Student: The target is the TnpV protein from Bacillaceae: MVDYTMKEDGNLYPDIVNQNTSPLGTFGKQAMTYLQENNPLKFQEMKLQGNLMEKLQEIDNLAKEKVIMLMKELEEKNPISKTEDTLLKTKHKNQLKMQAEEIVMKEYVLPTIQ

The starting nanobody, numbered sequentially along its chain, is: EVQLQESGGGLVQAGGSLRLSCAASGRTFSIIAMGWFRQAPGKEREFVAEILLRGGFTYYADSVKGRFTISRDNAKNTVYLQMNSLKPEDTAVYYCAALVSGRIFEPYWGQGTQVTVSS

In silico complex, binder last:
């Protein structure tokens, strides 16, 4: 049961104790805060099991992958206008990225940690 | 718990189409996403497509984008994978997966359905 293709997708699992000792990215931090505030018993359970940080890092990595995939979809549906204005192009891309991050947080990350 | 049943696999010639279905049963109210993965012989299982059930947003692997479409039946916990313009490289066992609330990174899996695309 453990084989685990989901694991294989992002689970170059850490046969290396790597640099990633710090931190969580934005998704992992938000997930941790949400869990502490909204389900403290589950938060304590995960701490006692010794896997809290690993699970939060996994959330971070998977969420980043989902944002990348969703950005591709959003950019296809909302192509940049025909302009050479670099600031306008950057603003458009940033707006789509914020939209993608919100969707991934609300529809993917938060439901999995309830 | 959630149970998943795939259907619709089979043999098809290159350039053809197939539609896979995955019906979910059990505690389906907790499902937040459903998707498809595939595994060809000698290769690792790879992501194909996923749909988030709340917002309906879809994601695709680059290798299938533009050719495959994931969708859901509004009245049922059933998702479909419409596979068009099939290539021999799409030959694999296709697995349905369901991600449920509160089960971080432990999706439920179907048994798989074989898709074979002949040249």
């Amino acid at each position: 049961m453990v084989d685990y293709t989901m694991k294989e997708d992002g689970n170059l699992y850490p046969d290396i104790v790597n640099q990633n000792t710090s931190p969580l990215g934005t998704f992992g931090k938000q997930a941790m805060t949400y869990l502490q505030e909204n389900n403290p018993l589950k938060f304590q359970e995960m701490k006692l099991q010794g896997n809290l940080m690993e699970k939060l890092q996994e959330i971070d990595n998977l969420a980043k992958e989902k944002v990348i995939m969703l950005m591709k979809e959003l950019e296809e549906k909302n192509p940049i206008s025909k302009t050479e204005d670099t600031l306008l192009k950057t603003k458009h891309k940033n707006q789509l990225k914020m939209q993608a991050e919100e969707i991934v947080m609300k529809e993917y990350v938060l439901p999995t940690i309830q | 718990e959630v149970q998943l049943q795939e259907s619709g696999g089979g043999l098809v010639q290159a350039g053809g189409s197939l539609r896979l279905s995955c019906a979910a049963s059990g505690r389906t109210f907790s499902i937040i996403a459903m998707g498809w993965f595939r595994q060809a012989p000698g290769k690792e299982r790879e992501f194909v497509a996923e749909i988030l059930l709340r917002g309906g947003f879809t994601y695709y692997a680059d290798s299938v984008k533009g050719r495959f479409t994931i969708s859901r039946d509004n009245a049922k916990n059933t998702v479909y994978l419409q596979m068009n313009s099939l290539k021999p490289e799409d030959t694999a066992v296709y697995y349905c997966a369901a991600l449920v609330s509160g089960r971080i990174f432990e999706p439920y899996w179907g048994q798989g359905t074989q898709v074979t695309v002949s040249s």

Tutor: Every structure and outcome here comes from computer prediction, with nothing measured in a lab.

Student: In the first trial, is the nanobody's E50→R + F105→L variant predicted to bind worse?

Tutor: Yes, far worse, with no reliable placement. In CDR2, E50 forms a salt bridge with target K66, which arginine would probably repel. In CDR3, F105 rests against target K55, E58, I59 and L62. The starting design remains the template.

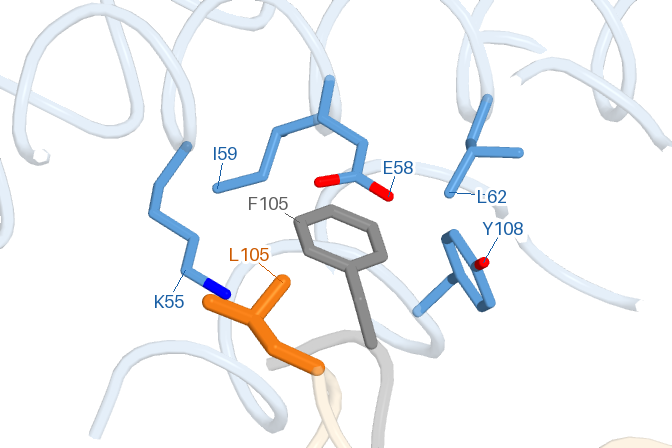
F105→L near target K55, E58, I59 and L62, with the old side chain gray, the new one orange and target residues blue. These views use one predicted model apiece and draw its polar contacts as dashes; the text follows the consensus of the predictions, so the two can differ.

Student: Would F57→E + S101→I count as affinity-maturing?

Tutor: No, predicted affinity erodes sharply, and the pose is uncertain. Glutamate puts a charge where CDR2's F57 meets the target's hydrophobic I103, while isoleucine lacks the hydroxyl that lets CDR3's S101 hydrogen-bond to the target's P111 backbone.

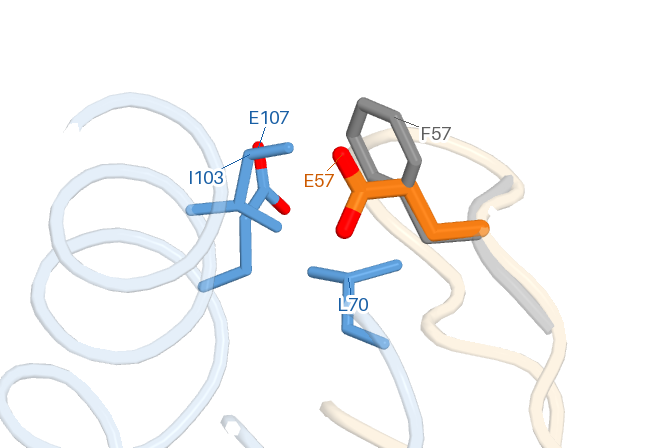
F57→E beside target L70, I103 and E107.

Student: How does L52→V + G102→Q change binding?

Tutor: It greatly erodes predicted binding, leaving no dependable pose. L52 in CDR2 touches target E107. G102 in CDR3 makes backbone hydrogen bonds with target K42, P111 and T112, a close approach that may leave little room for a side chain.

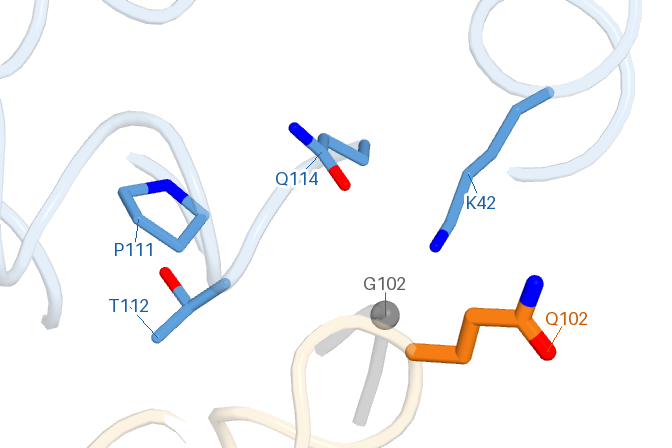
G102→Q beside target K42, P111 and T112.

Student: Which way does affinity move with S101→D + F105→L?

Tutor: Downward, in the prediction. The placement is unreliable, but aspartate cannot donate serine's hydrogen bond to target P111, and leucine may fit F105's site differently.

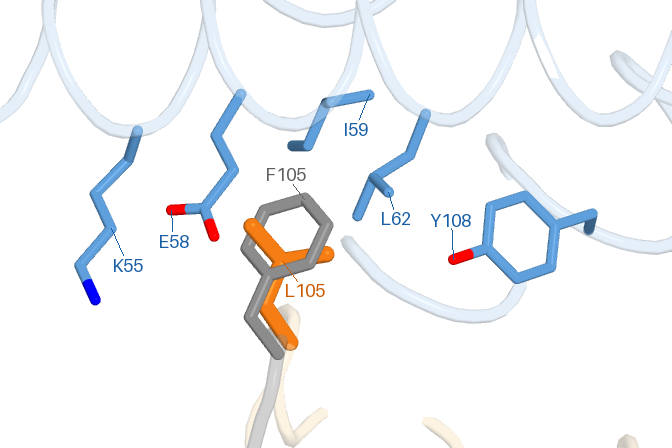
F105→L beside target E58, I59 and L62.

Student: Is F57→V + G102→S expected to bind worse?

Tutor: Yes, much worse, without a trustworthy pose. Valine may fall short of target I103, and serine may disturb the backbone bonds at 102.

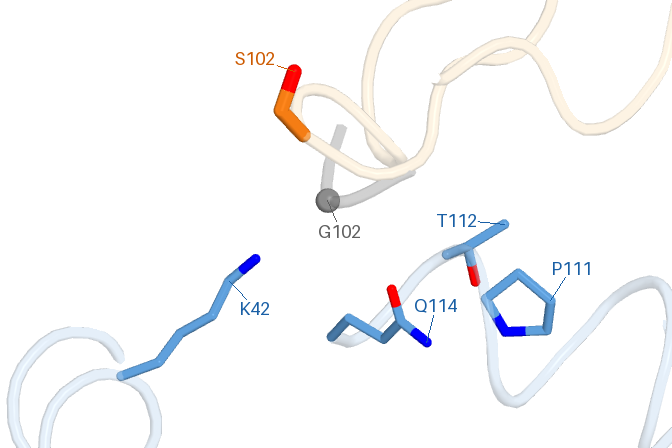
G102→S beside target K42, P111 and T112.

Student: Would Y59→K + F105→N mature affinity?

Tutor: No, computed affinity drops steeply, and no clear pose emerges. CDR2's Y59 lies against target K66, M69 and L70. Both mutations replace rings with polar groups, probably a poor match for these partly hydrophobic patches.

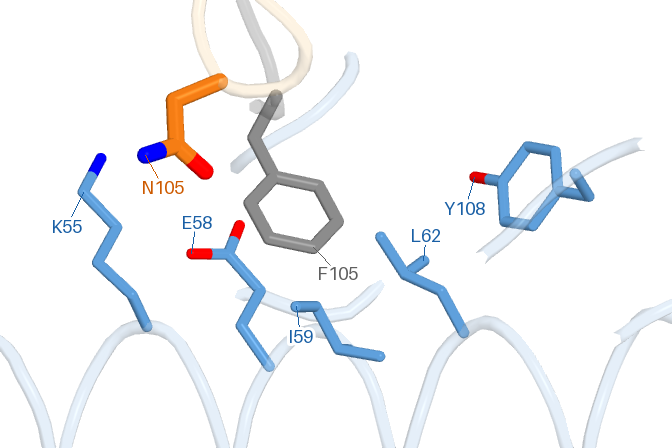
F105→N beside target E58, I59 and L62.

Student: What does G102→V + P107→S do to binding?

Tutor: It badly weakens predicted binding, and the placement is doubtful. CDR3's P107 has no steady target contact, though proline may brace the loop. Valine could crowd the backbone bonds at 102.

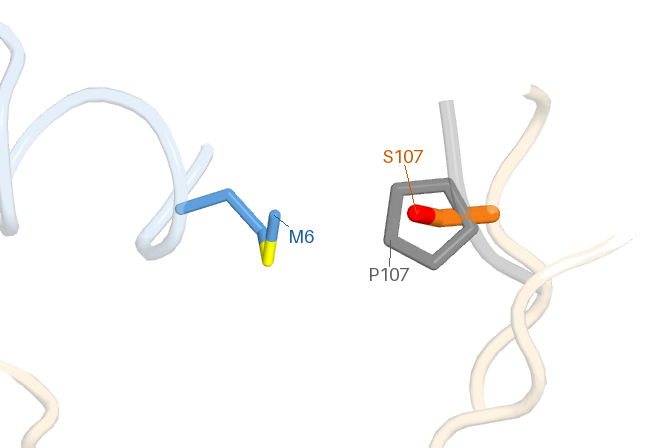
P107→S, shown with target M6.

Student: Where does G102→Y + F105→N take affinity?

Tutor: Far downward, computationally, with the pose unresolved. Tyrosine adds bulk near target P111 and T112, and asparagine offers little to target I59 and L62.

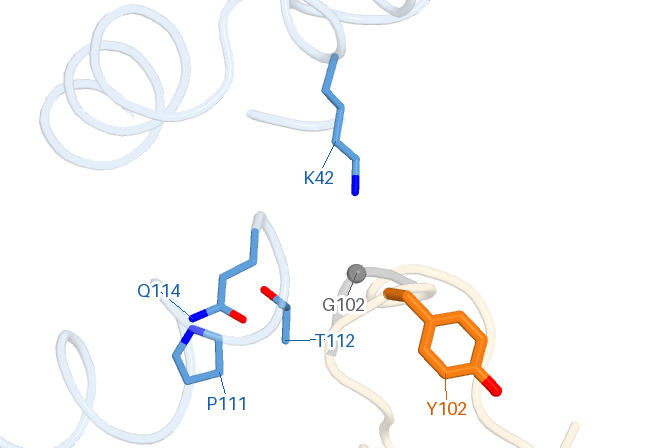
G102→Y beside target K42, P111 and T112.

Student: Is F57→W + F105→V predicted to bind worse?

Tutor: No, better, and it becomes the template. The larger W57 keeps target I103 and also reaches L70 and L74. V105 retains target E58, I59 and L62, gives up K55 and gains a backbone hydrogen bond to T112. Binder E106 now forms a salt bridge with target K55. Broader hydrophobic coverage and a resettled CDR3 may both contribute.

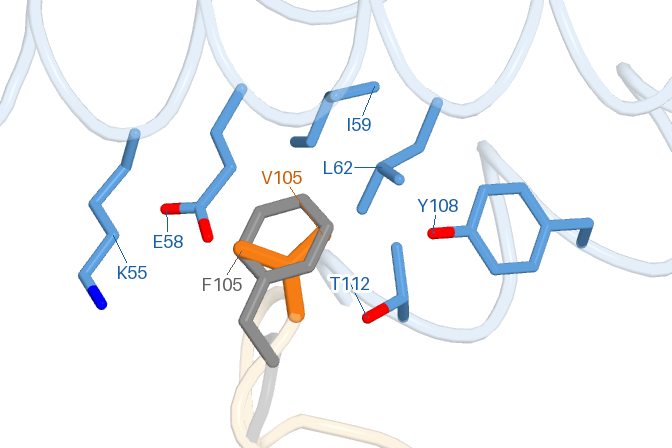
F105→V among target K55, E58, I59, L62 and T112.

Student: Would R54→N + G102→S be affinity-maturing?

Tutor: No, predicted affinity erodes severely. In CDR2, N54 keeps R54's contact with target E107 and adds a hydrogen bond, though the positive charge is gone. S102 loses glycine's backbone bonds and only grazes target K42, while binder S101 releases target P111. That loosening plausibly outweighs the new bond.

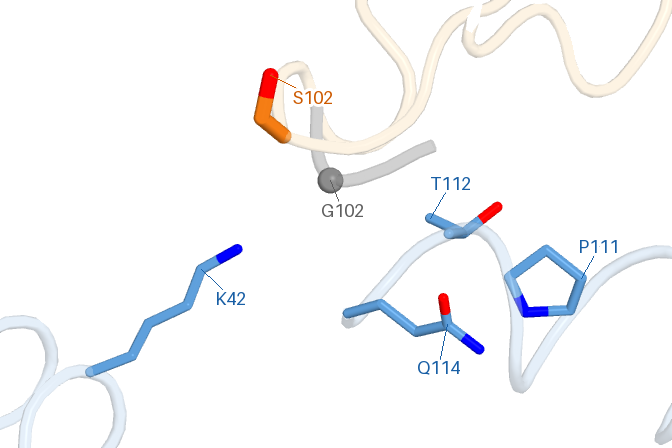
G102→S beside target K42, P111 and T112.

Student: How does W57→L + V105→F affect binding?

Tutor: Predicted binding deteriorates greatly, with no credible pose. Leucine probably cannot span target L70, L74 and I103 as tryptophan does, and phenylalanine may undo the CDR3 arrangement seen with valine.

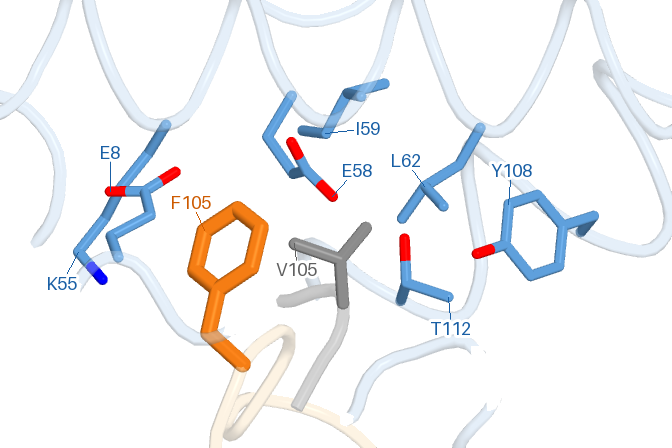
V105→F beside target E58, I59, L62 and T112.

Student: Which direction does affinity take with I32→V + L99→F?

Tutor: Upward, in the prediction, making this the template. In CDR1, V32 keeps target P111 and T112 and adds Y108. In CDR3, F99 meets that same tyrosine, as leucine did. The pair may fit its ring more snugly, although hydrogen bonds to target K66, P111 and T112 are lost.

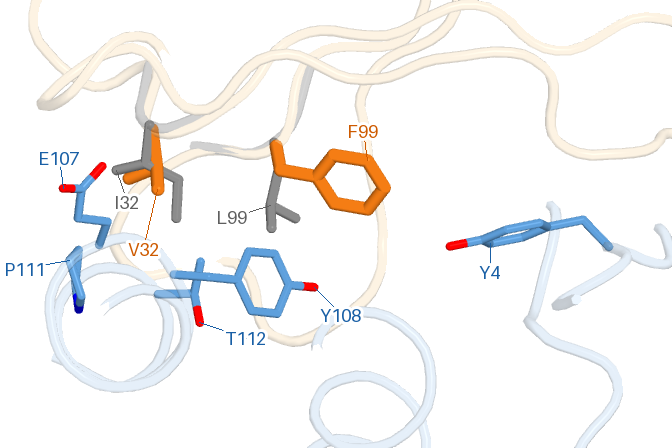
I32→V + L99→F beside target Y108, P111 and T112.

Student: Is G102→Q + V105→Y expected to bind worse?

Tutor: Yes, far worse. Q102 loses the backbone bonds to target K42 and T112, only brushing K42. Y105 keeps target E58 but leaves I59 and L62. Both side chains may be too bulky for the loop's fit.

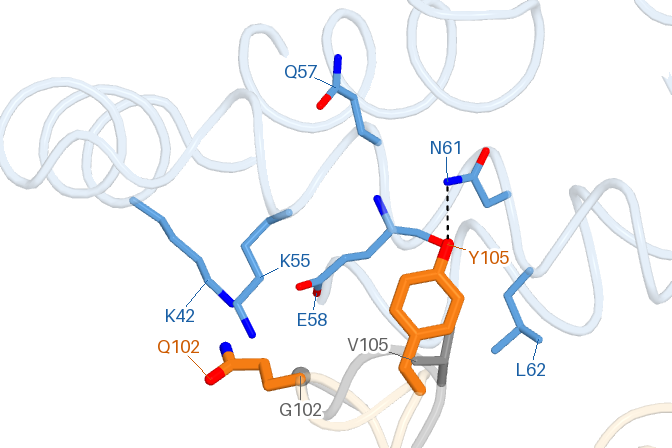
G102→Q + V105→Y with target K42, E58 and L62.

Student: Would F99→I + G102→V mature affinity?

Tutor: No, modelled affinity falls sharply. I99 only skims target Y108 and T112, and V102 holds no steady contact. The nanobody shifts, and its V32, R54 and Y59 lose contacts too, suggesting that CDR3 helps position the other loops.

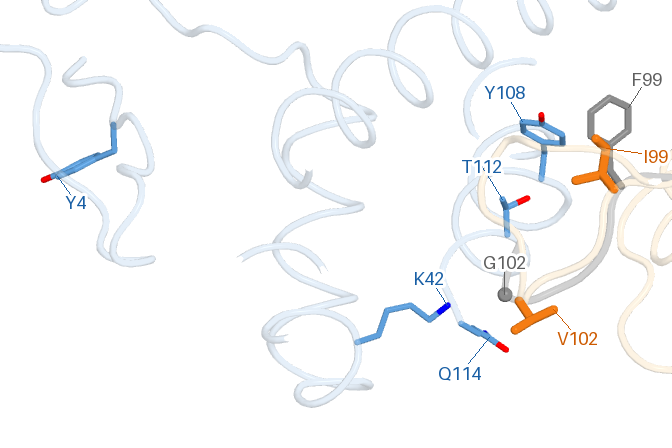
F99→I + G102→V with target K42, Y108 and T112.

Student: What happens to binding with V100→Y + S101→V?

Tutor: Predicted binding weakens. In CDR3, Y100 hardly reaches target T112, just like valine. V101 settles against target Q114, which serine only grazed, and binder G102 regains its bond to target P111. These contacts don't explain the decline.

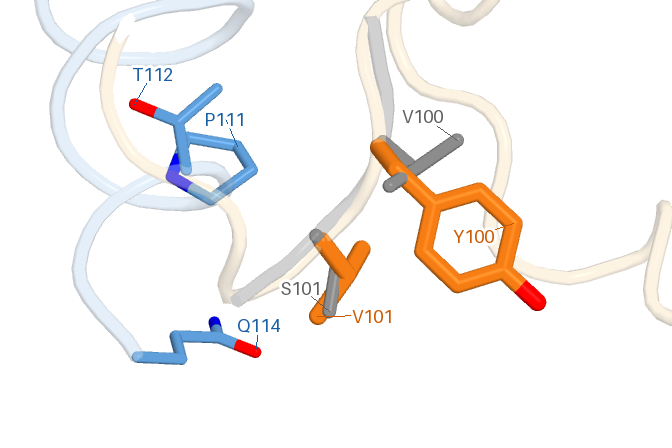
V100→Y + S101→V beside target P111, T112 and Q114.

Student: Which way does R54→K + I104→F move affinity?

Tutor: Upward, as computed, so this becomes the template. K54 stays against target E107, preserving the positive charge. In CDR3, F104 keeps target M46, K55 and I113 but drops I59. Binder R103 and F104 gain backbone-to-backbone hydrogen bonds with target T112, and G102 gains one with Q114. The loop may be better seated along the target's C-terminal end.

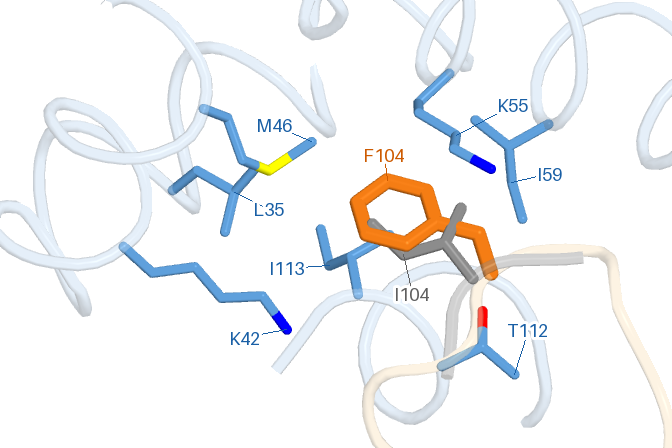
I104→F among target M46, K55, I59, T112 and I113.

Student: Is W57→F + V105→F predicted to bind worse?

Tutor: Yes, much worse. F57 keeps target L70 and I103 and adds E107, but loses L74. F105 keeps target I59 and L62 and trades E58 for Y108, V109 and T112, while binder G102 loses its bond to target Q114. This reversal supports W57 and V105 as a pair, without separating their effects.

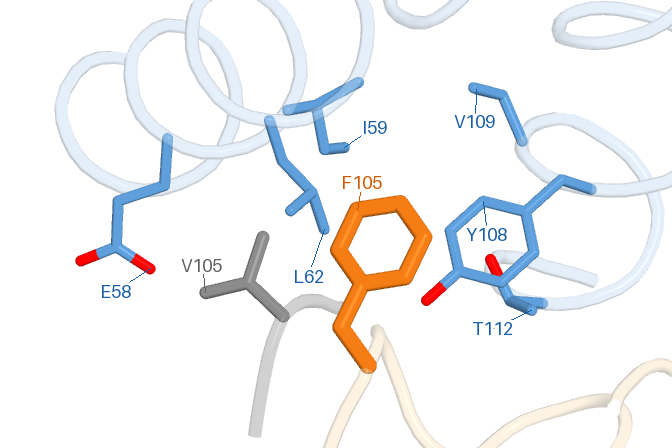
V105→F among target I59, L62, Y108, V109 and T112.

Student: Would Y59→F + G102→V be affinity-maturing?

Tutor: No, predicted affinity erodes heavily. F59 keeps tyrosine's contacts with target K66, M69 and L70. V102 holds the backbone bond to target T112 but loses Q114. Binder framework residue E44 also approaches target D3 and D15, where like charges may repel.

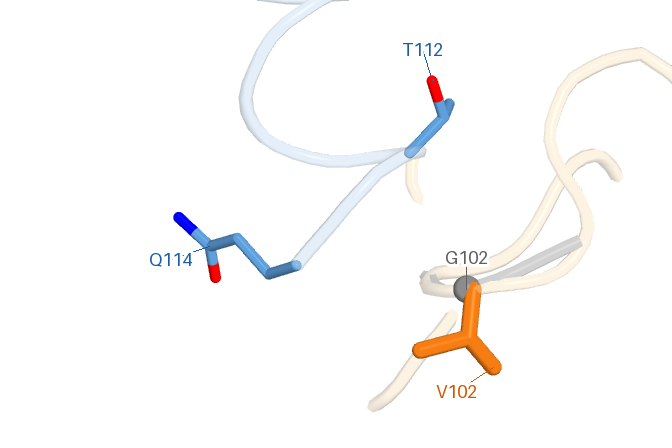
G102→V beside target T112 and Q114.

Student: How does G102→L + R103→K change binding?

Tutor: It erodes predicted binding. Both positions keep their backbone bonds, and L102 adds contact with target Q114, so local contacts don't explain the loss. Binder E44 nearing target D3 might contribute, as might strain from replacing glycine.

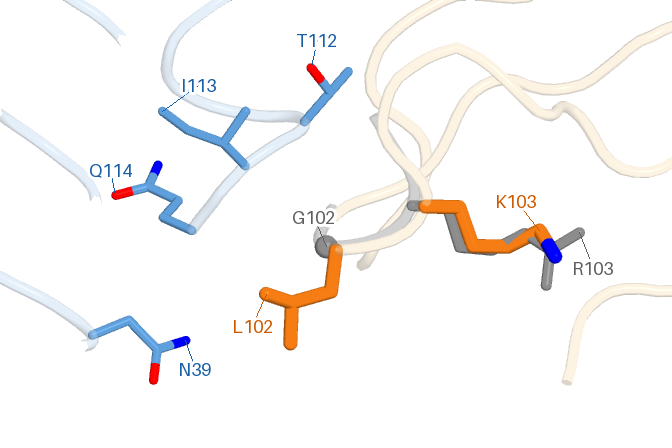
G102→L + R103→K beside target T112, I113 and Q114.

Student: Which design comes out best overall?

Tutor: The template carrying I32→V + R54→K + F57→W + L99→F + I104→F + F105→V. It is predicted to bind far better than the start, with a confidently modelled interface. Its sequence is: EVQLQESGGGLVQAGGSLRLSCAASGRTFSIVAMGWFRQAPGKEREFVAEILLKGGWTYYADSVKGRFTISRDNAKNTVYLQMNSLKPEDTAVYYCAAFVSGRFVEPYWGQGTQVTVSS

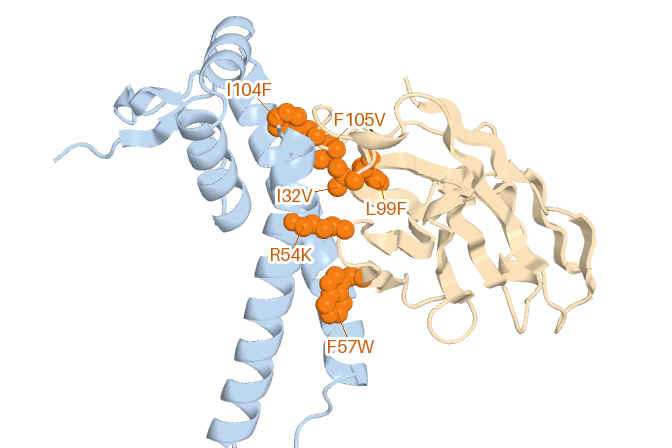
The whole final complex, with the target pale blue, the binder pale orange and side chains that differ from the start as orange spheres.

Student: What does this target want from a binder?

Tutor: The predictions favor hydrophobic side chains sized to the target's helices: binder W57 across L70, L74 and I103, Y59 along K66, M69 and L70, V32 and F99 against Y108, F104 against M46 and I113, and compact V105 against I59 and L62.

They also favor backbone hydrogen bonds from binder positions 102 to 104 to target T112 and Q114, with glycine at 102. Complementary charges complete the modelled interface: binder E50 with target K66, K54 with E107, D62 with K72, K65 with E73 and E76, and E106 with K55.

They disfavor any tested replacement of binder G102, residues smaller than tryptophan at 57, polar or aromatic residues at 105, and a positive charge facing target K66. Because every mutation comes paired with another, these preferences describe combinations, and each position's own share remains an inference.